The binder covers a surface made mostly of β-strands, with some adjoining loops, where acidic side chains lie among aromatic and aliphatic ones. This surface belongs to a glycoside hydrolase family 43 C-terminal domain-containing protein from Bacteroides caecigallinarum, and the binder is a 115-residue nanobody. All structures and binding outcomes here are predictions from a model of the interface, not measurements.

Target sequence: MMKLKNYLIWGLLSLFMVSLSSCSDDDKDLGSSSDLVGNWELISSHYYIKINGQIIDEERDFDLGDVIRFNSDGTIYEDGDVAQWSYEGGQIRLEYDGEVNYVPVKSLTSSRLEIEFTEKGTEDGATYEYYENMVYKKISD

Starting nanobody: QVQLQESGGGLVQPGGSLRLSCAASGSVRKIRLTGWYRQPPGKQREWVATINRKDDTKYADSVKGRFAISRDNAKNTVYLQMNDLKPEDTAVYYCNAVMRYRQSWGQGTQVTVSS

A model of the two together, with the target as the first chain:
Amino acid sequence: MMKLKNYLIWGLLSLFMVSLSSCSDDDKDLGSSSDLVGNWELISSHYYIKINGQIIDEERDFDLGDVIRFNSDGTIYEDGDVAQWSYEGGQIRLEYDGEVNYVPVKSLTSSRLEIEFTEKGTEDGATYEYYENMVYKKISD
Amino acid sequence: QVQLQESGGGLVQPGGSLRLSCAASGSVRKIRLTGWYRQPPGKQREWVATINRKDDTKYADSVKGRFAISRDNAKNTVYLQMNDLKPEDTAVYYCNAVMRYRQSWGQGTQVTVSS
Repeated sequence: MMKLKNYLIWGLLSLFMVSLSSCSDDDKDLGSSSDLVGNWELISSHYYIKINGQIIDEERDFDLGDVIRFNSDGTIYEDGDVAQWSYEGGQIRLEYDGEVNYVPVKSLTSSRLEIEFTEKGTEDGATYEYYENMVYKKISD
Repeated sequence: QVQLQESGGGLVQPGGSLRLSCAASGSVRKIRLTGWYRQPPGKQREWVATINRKDDTKYADSVKGRFAISRDNAKNTVYLQMNDLKPEDTAVYYCNAVMRYRQSWGQGTQVTVSS
């Protein structure tokens, strides 16, 4: 597959964050995997995509009300899609069809989850950036 | 899961036109951005055009004014109308869909502009 596919959405930043996240042992805002188990409703959202510094797409407050379910058996359900998840070092590890992505958690409590994700790269002189911030509230266990 | 199927490629003379189609199936309501990319012979894949859920469109400078991206939501299909084609537009054209934490690519369709 082409490099552009892999770095536009996720991947590069998650690799760097894996080694750094192992050092965040005293940050209570990062919660534990048991905090994630449950149903979460999207209450705030923002993303943008840049190519060579130009925003080619940006949206705020999209998909509000969408629900993600994290199950204690390691599965996650979102809009009919099923993936595997685990949580370590402030990152959610997602695996779908053999593709692994790491999603940094900015904060996690028993009632609030904030995800902030940035992926940047350079290919053949072009720069690419993806940004996303999403906030969820827990609506049930 | 989103699956993408491209069609409409072919051989065309300089100055001619083609319309590419990208049909999406699966979890299509979660698509944030659909776009076209191309890979010319011996070069890396480059961005061509995108359309978001609000029908905002963006184009690479090399195709602006000649190419138009559009969407038919009833058919879950995105089109790339390519006019005034030049030999430099010869490439494999790929459809791409961006979702929350993943993206999908089609298999590509060949466009050849040659006399």

Residues are numbered sequentially along each chain, not by an antibody scheme, and every swap is in the binder.

The first design is R32Q+R100D. In CDR1, R32 lies against target Y47 and F62, hydrogen-bonds to Y130 and forms a salt bridge with E132. In CDR3, R100 pairs with target E78 and touches M134 and Y136. Predicted affinity decreases relative to the start. The nanobody adopts a different pose, with Q32 hydrogen-bonded to target N6 and D100 grazing K5 and N6. Losing positive charge probably weakens its hold on the acidic site, though either swap could be responsible.

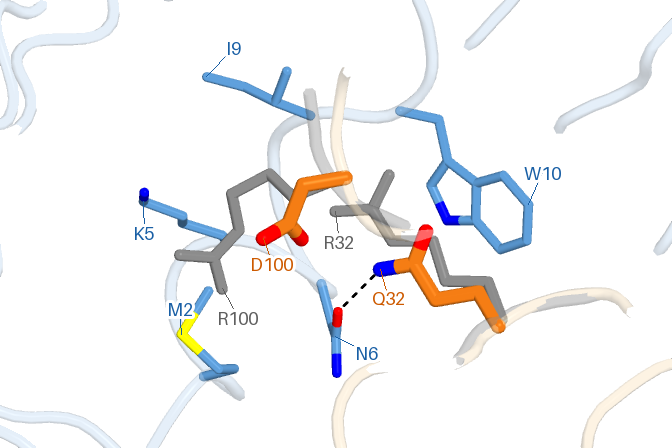
R32Q+R100D near target K5 and N6, with the old binder laid onto the new pose; old side chains are gray, new ones orange and target residues blue. Each close-up shows one of several predicted models, with close polar atoms joined by dashes; a bond that most other predictions lack is treated as absent in the text.

The next design, again made from the start, carries S27Y, replacing a CDR1 serine that hydrogen-bonds to target D81. Predicted affinity is essentially unchanged, and the swap is not kept. The tyrosine rests against D81, while binder K30 gains a salt bridge to target D63. The serine's hydrogen bond appears to be replaceable.

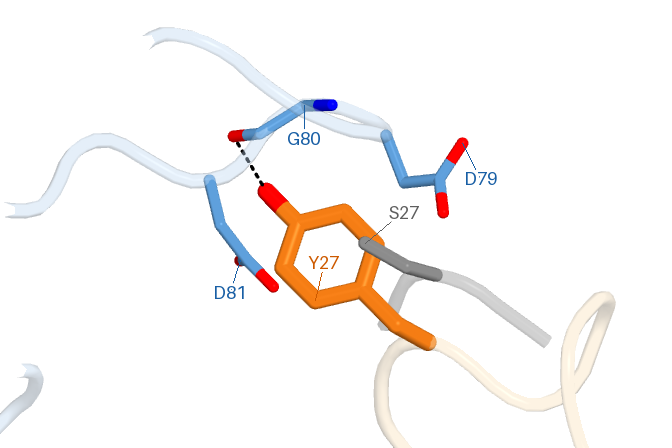
S27Y beside target D79, G80 and D81.

L33Y enlarges a CDR1 leucine that sits against target D57. The design performs about as well as the start in silico and is set aside. Y33 reaches target I49 and hydrogen-bonds to D57, but the pose shifts and framework W47 loses target I51 and I56. The gains and losses may simply cancel.

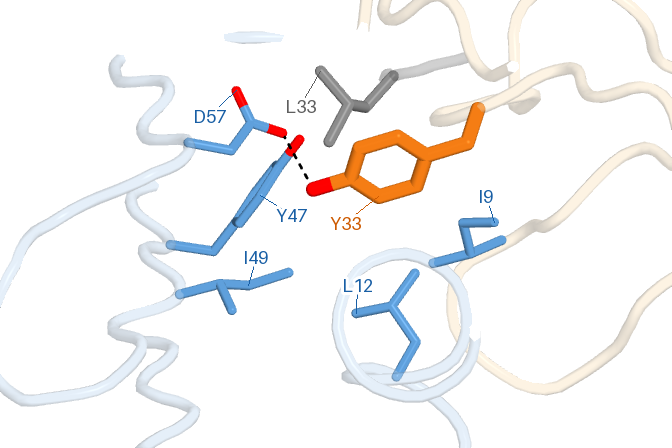
L33Y with target Y47, I49 and D57.

In R29K+N52S, the residues replaced are R29, which forms a salt bridge with target D79, and CDR2's N52, which hydrogen-bonds to D57. The pair is expected neither to help nor to hurt, so the start remains the best design so far. K29 finds no lasting partner and S52 only brushes D57, while binder Q103 and W105 pick up target N6 and L4. These new contacts may offset the lost ones.

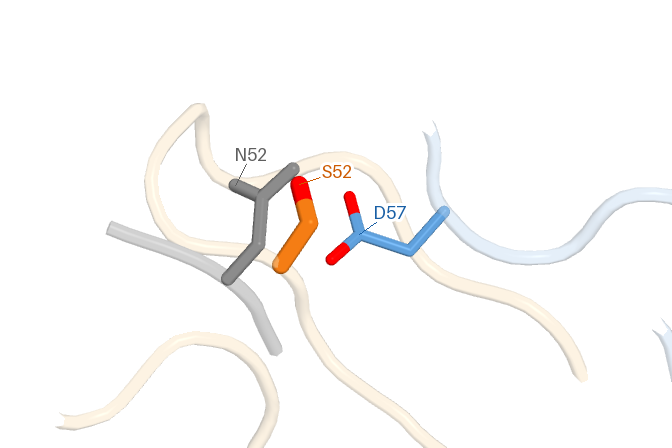
N52S next to target D57.

S27T+K58H alters the serine bonded to target D81 and a CDR2 lysine that leans on target I56. Predicted affinity rises, and this becomes the best design so far. T27 hardly contacts D81, whereas H58 lies against both Q54 and I56 of the target. Binder N52 also gains a hydrogen bond to the I56 backbone, and R100 a salt bridge to target D63. A better fit of CDR2 along this strand is a plausible cause, but the two swaps are not tested separately.

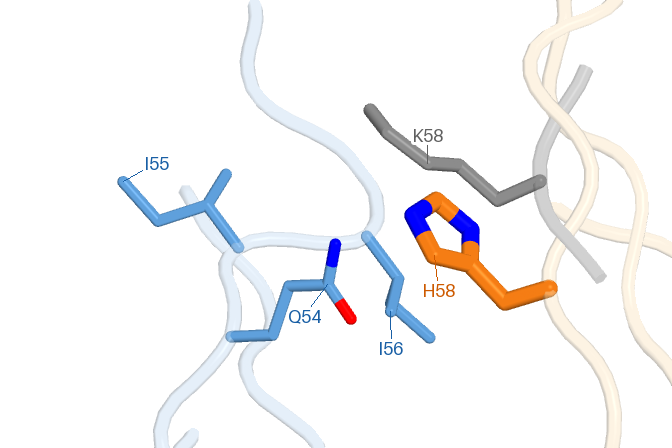
K58H alongside target Q54, I55 and I56.

On this new background, N52D+V98A replaces the asparagine bonded to target D57 and the I56 backbone, together with a CDR3 valine that lightly touches target I49. The pair is predicted to destabilize the complex severely and is dropped. D52 places a negative charge beside D57, A98 has no stable contact, and the pose moves. Repulsion between the aspartates is a likely contributor, although the smaller side chain at 98 may share the blame.

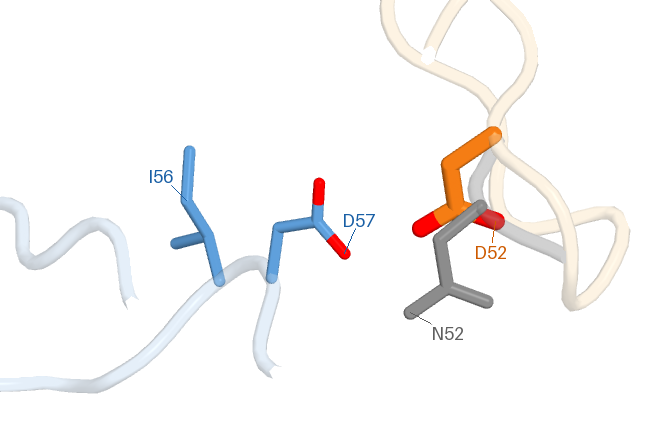
N52D with target I56 and D57.

L33N+V98W changes L33, which now rests on target I49 and I56, and the valine at the edge of I49. It underperforms the best design so far in silico. N33 hydrogen-bonds to target D57, and W98 spreads over W10, I49 and Y130. The pose shifts, however, and binder N52 loses its bond to the I56 backbone. The tryptophan's added contact evidently does not make up for the disturbance, which could stem from its bulk or from the loss of the leucine.

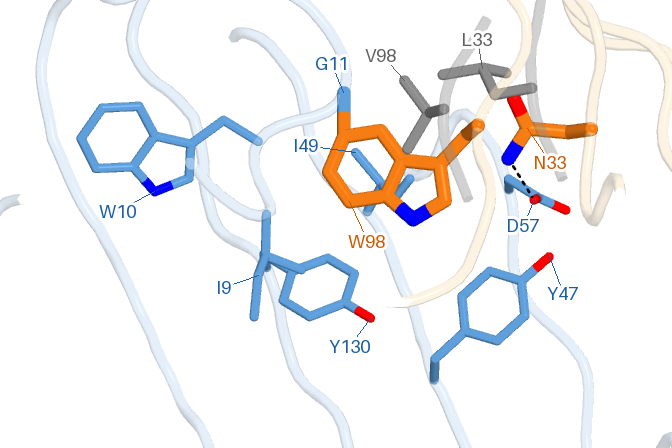
L33N+V98W among target W10, I49, D57 and Y130.

R100Y+Q103L acts on CDR3, where R100 now forms salt bridges with target D63, E78 and E132, and Q103 touches L8 and I9. Predicted affinity falls sharply, and neither swap is retained. In a shifted pose, L103 keeps the glutamine's partners, while Y100 contacts target F62 and M134 and hydrogen-bonds to D63. A neutral ring cannot balance a cluster of carboxylates, so the missing arginine is the likelier cause, consistent with the earlier design containing R100D.

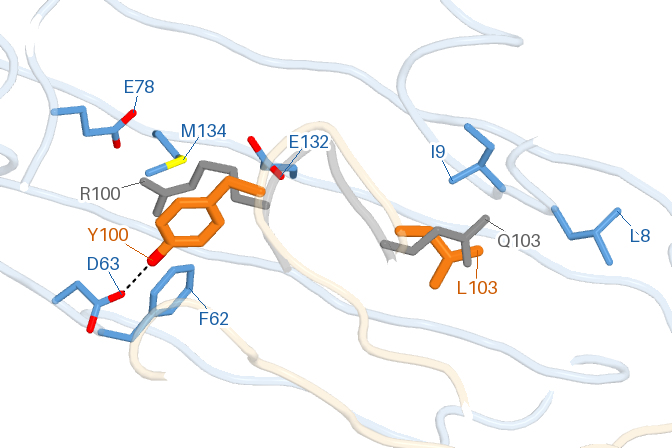
R100Y+Q103L with target L8, I9, F62, D63, E78, E132 and M134.

T27S+R32K restores serine in place of a threonine that scarcely reaches target D81, and replaces the arginine engaging Y47, Y130 and E132. The combination is predicted to stabilize the complex and becomes the best design so far. S27 regains its hydrogen bond to D81. K32 keeps the salt bridge to E132 and lies against both tyrosines, and binder V98 settles onto target I49 and Y130. The slimmer lysine may allow closer packing while preserving the charge, though its share of the gain is not isolated.

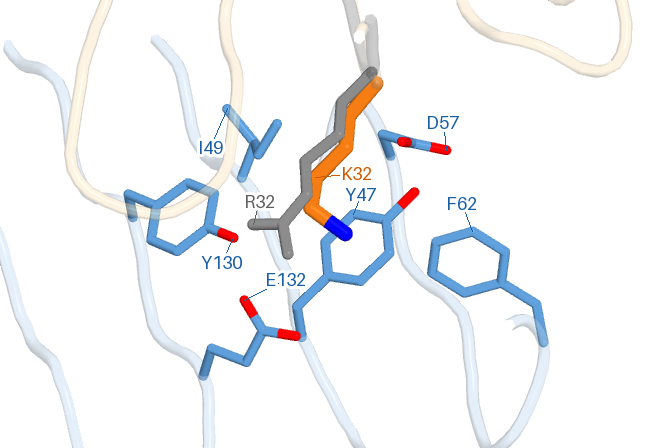
R32K amid target Y47, Y130 and E132.

K32F+V98I then replaces that lysine, held by target Y47, Y130 and E132, and the valine now nestled against I49, Y128 and Y130. These swaps are expected to hurt substantially and are not carried forward. F32 contacts target Y47 and F62 but cannot form a salt bridge, and I98 retains only I49. Binder R100 also loses target E132. Position 32 seems to need a positive charge despite its aromatic neighbors, and the extra bulk at 98 may add to the cost.

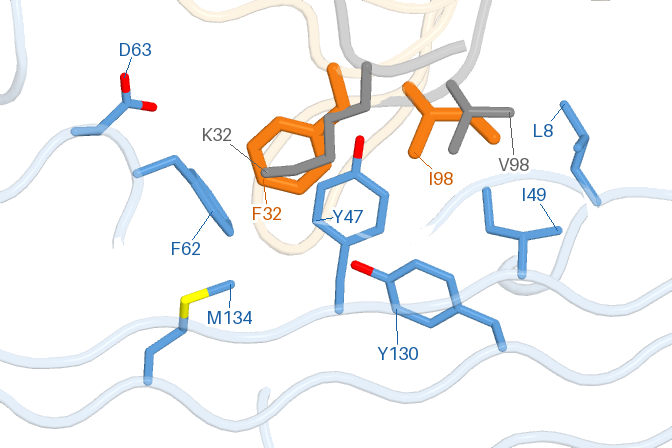
K32F+V98I with target Y47, I49, F62 and Y130.

M99R replaces a CDR3 methionine that makes only glancing contact with target Y130. Predicted affinity increases, making this the best design so far, and here the credit belongs to a single swap. R99 forms a salt bridge with target D81 and binder K32 gains one with D63, although R29 loses its links to target D66 and D79. The likely benefit is that an underused position now supplies a charge complementary to the surface.

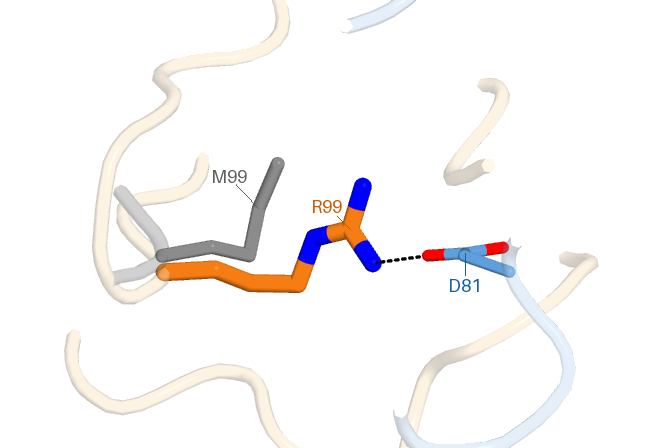
M99R and target D81.

With R99 in place, L33E puts a carboxylate where leucine contacts target I49 and I56. The design underperforms by a wide margin in silico and is discarded. E33 barely reaches I49, the pose shifts, and binder K32 loses target D63 and Y130. Glutamate probably suits neither the isoleucines nor the nearby D57, whereas the uncharged, largely hydrophobic tyrosine is tolerated at this position.

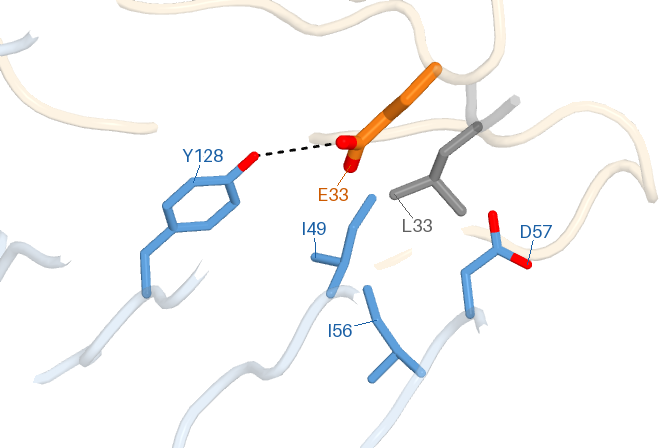
L33E near target I49, I56, D57 and Y128.

K30N+R53P removes a CDR1 lysine that bridges to target D63 and D66 and touches D79, along with a CDR2 arginine lying on F62. Predicted affinity decreases, so the best design so far stands. N30 hydrogen-bonds to D79 but gives up the salt bridges, and P53 makes no persistent contact. Reduced positive charge could explain the result, as could proline's constraint on the loop.

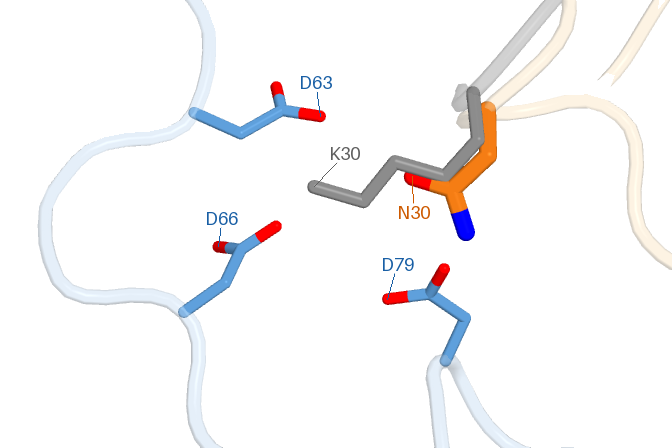
K30N with target D63, D66 and D79.

S27L+T50S changes S27, by now only loosely touching target D81, and T50, which sits against I56. Predicted affinity stays about level, and the pair is not adopted. L27 contacts target D79, while S50 skims I51 and I56. Binder N52 and K54 gain hydrogen bonds to the target backbone as K32 and K54 lose salt bridges, perhaps an even trade. Position 27 again appears permissive.

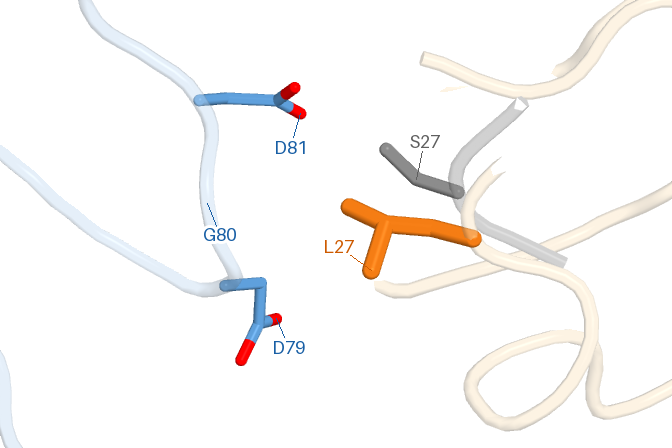
S27L beside target D79, G80 and D81.

N52V replaces the asparagine that hydrogen-bonds to target D57 with a branched, nonpolar residue. The swap is predicted to destabilize the complex strongly and is rejected. V52 still touches D57 but cannot bond to it through its side chain. The pose shifts, pulling binder L33 off target I56 and K32 off D63 and Y130. Since serine is tolerated here, in a paired swap and with little contact, the cost may come from pressing a greasy group against the carboxylate more than from the lost bond alone.

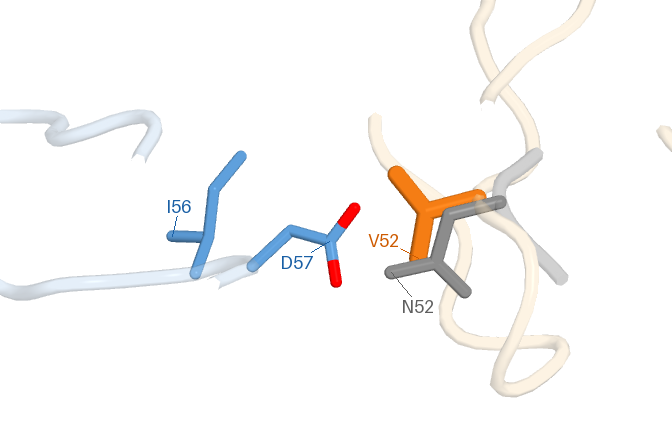
N52V by target I56 and D57, with the old binder laid onto the new pose.

The best design overall carries R32K+K58H+M99R, with position 27 back at serine. Its predicted affinity is far higher than that of the start, and its interface is modelled with confidence.

Final nanobody: QVQLQESGGGLVQPGGSLRLSCAASGSVRKIKLTGWYRQPPGKQREWVATINRKDDTHYADSVKGRFAISRDNAKNTVYLQMNDLKPEDTAVYYCNAVRRYRQSWGQGTQVTVSS

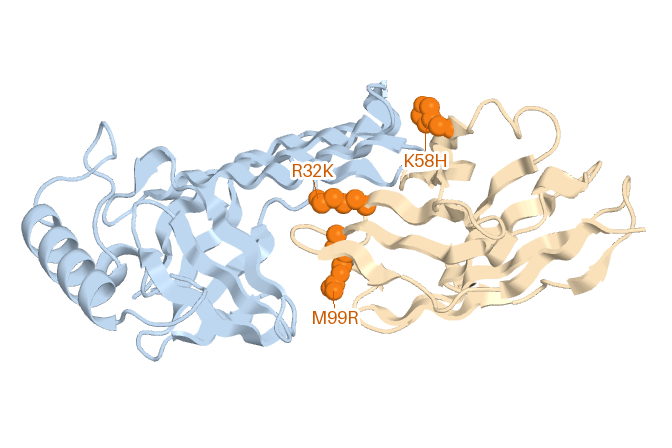
The whole final complex, with the target in pale blue, the binder in pale orange and side chains that differ from the start as orange spheres.

For this target, the predictions favor positive side chains facing the acidic residues. Binder K30 and K32 meet target D63, with K30 also reaching D66. Binder R100 spans D63, E78 and E132, while R99 and R102 pair with D81. Of these, arginine at 99 has the most direct support.

Nonpolar packing completes the modelled interface. Position 33 favors a hydrophobic residue over target I49 and I56, valine at 98 fits against I49 and Y130, and histidine at 58 lies on I56. Binder Y101 covers target L94, V103 and F117, although it is never varied. Position 52 is best kept small, polar and neutral beside target D57, whereas position 27 accepts varied side chains.

The predictions argue most clearly against glutamate at 33 and valine at 52. On the evidence of paired swaps, they also disfavor aspartate at 52, resizing the side chain at 98, proline at 53, and removing the positive charge at 30, 32 or 100.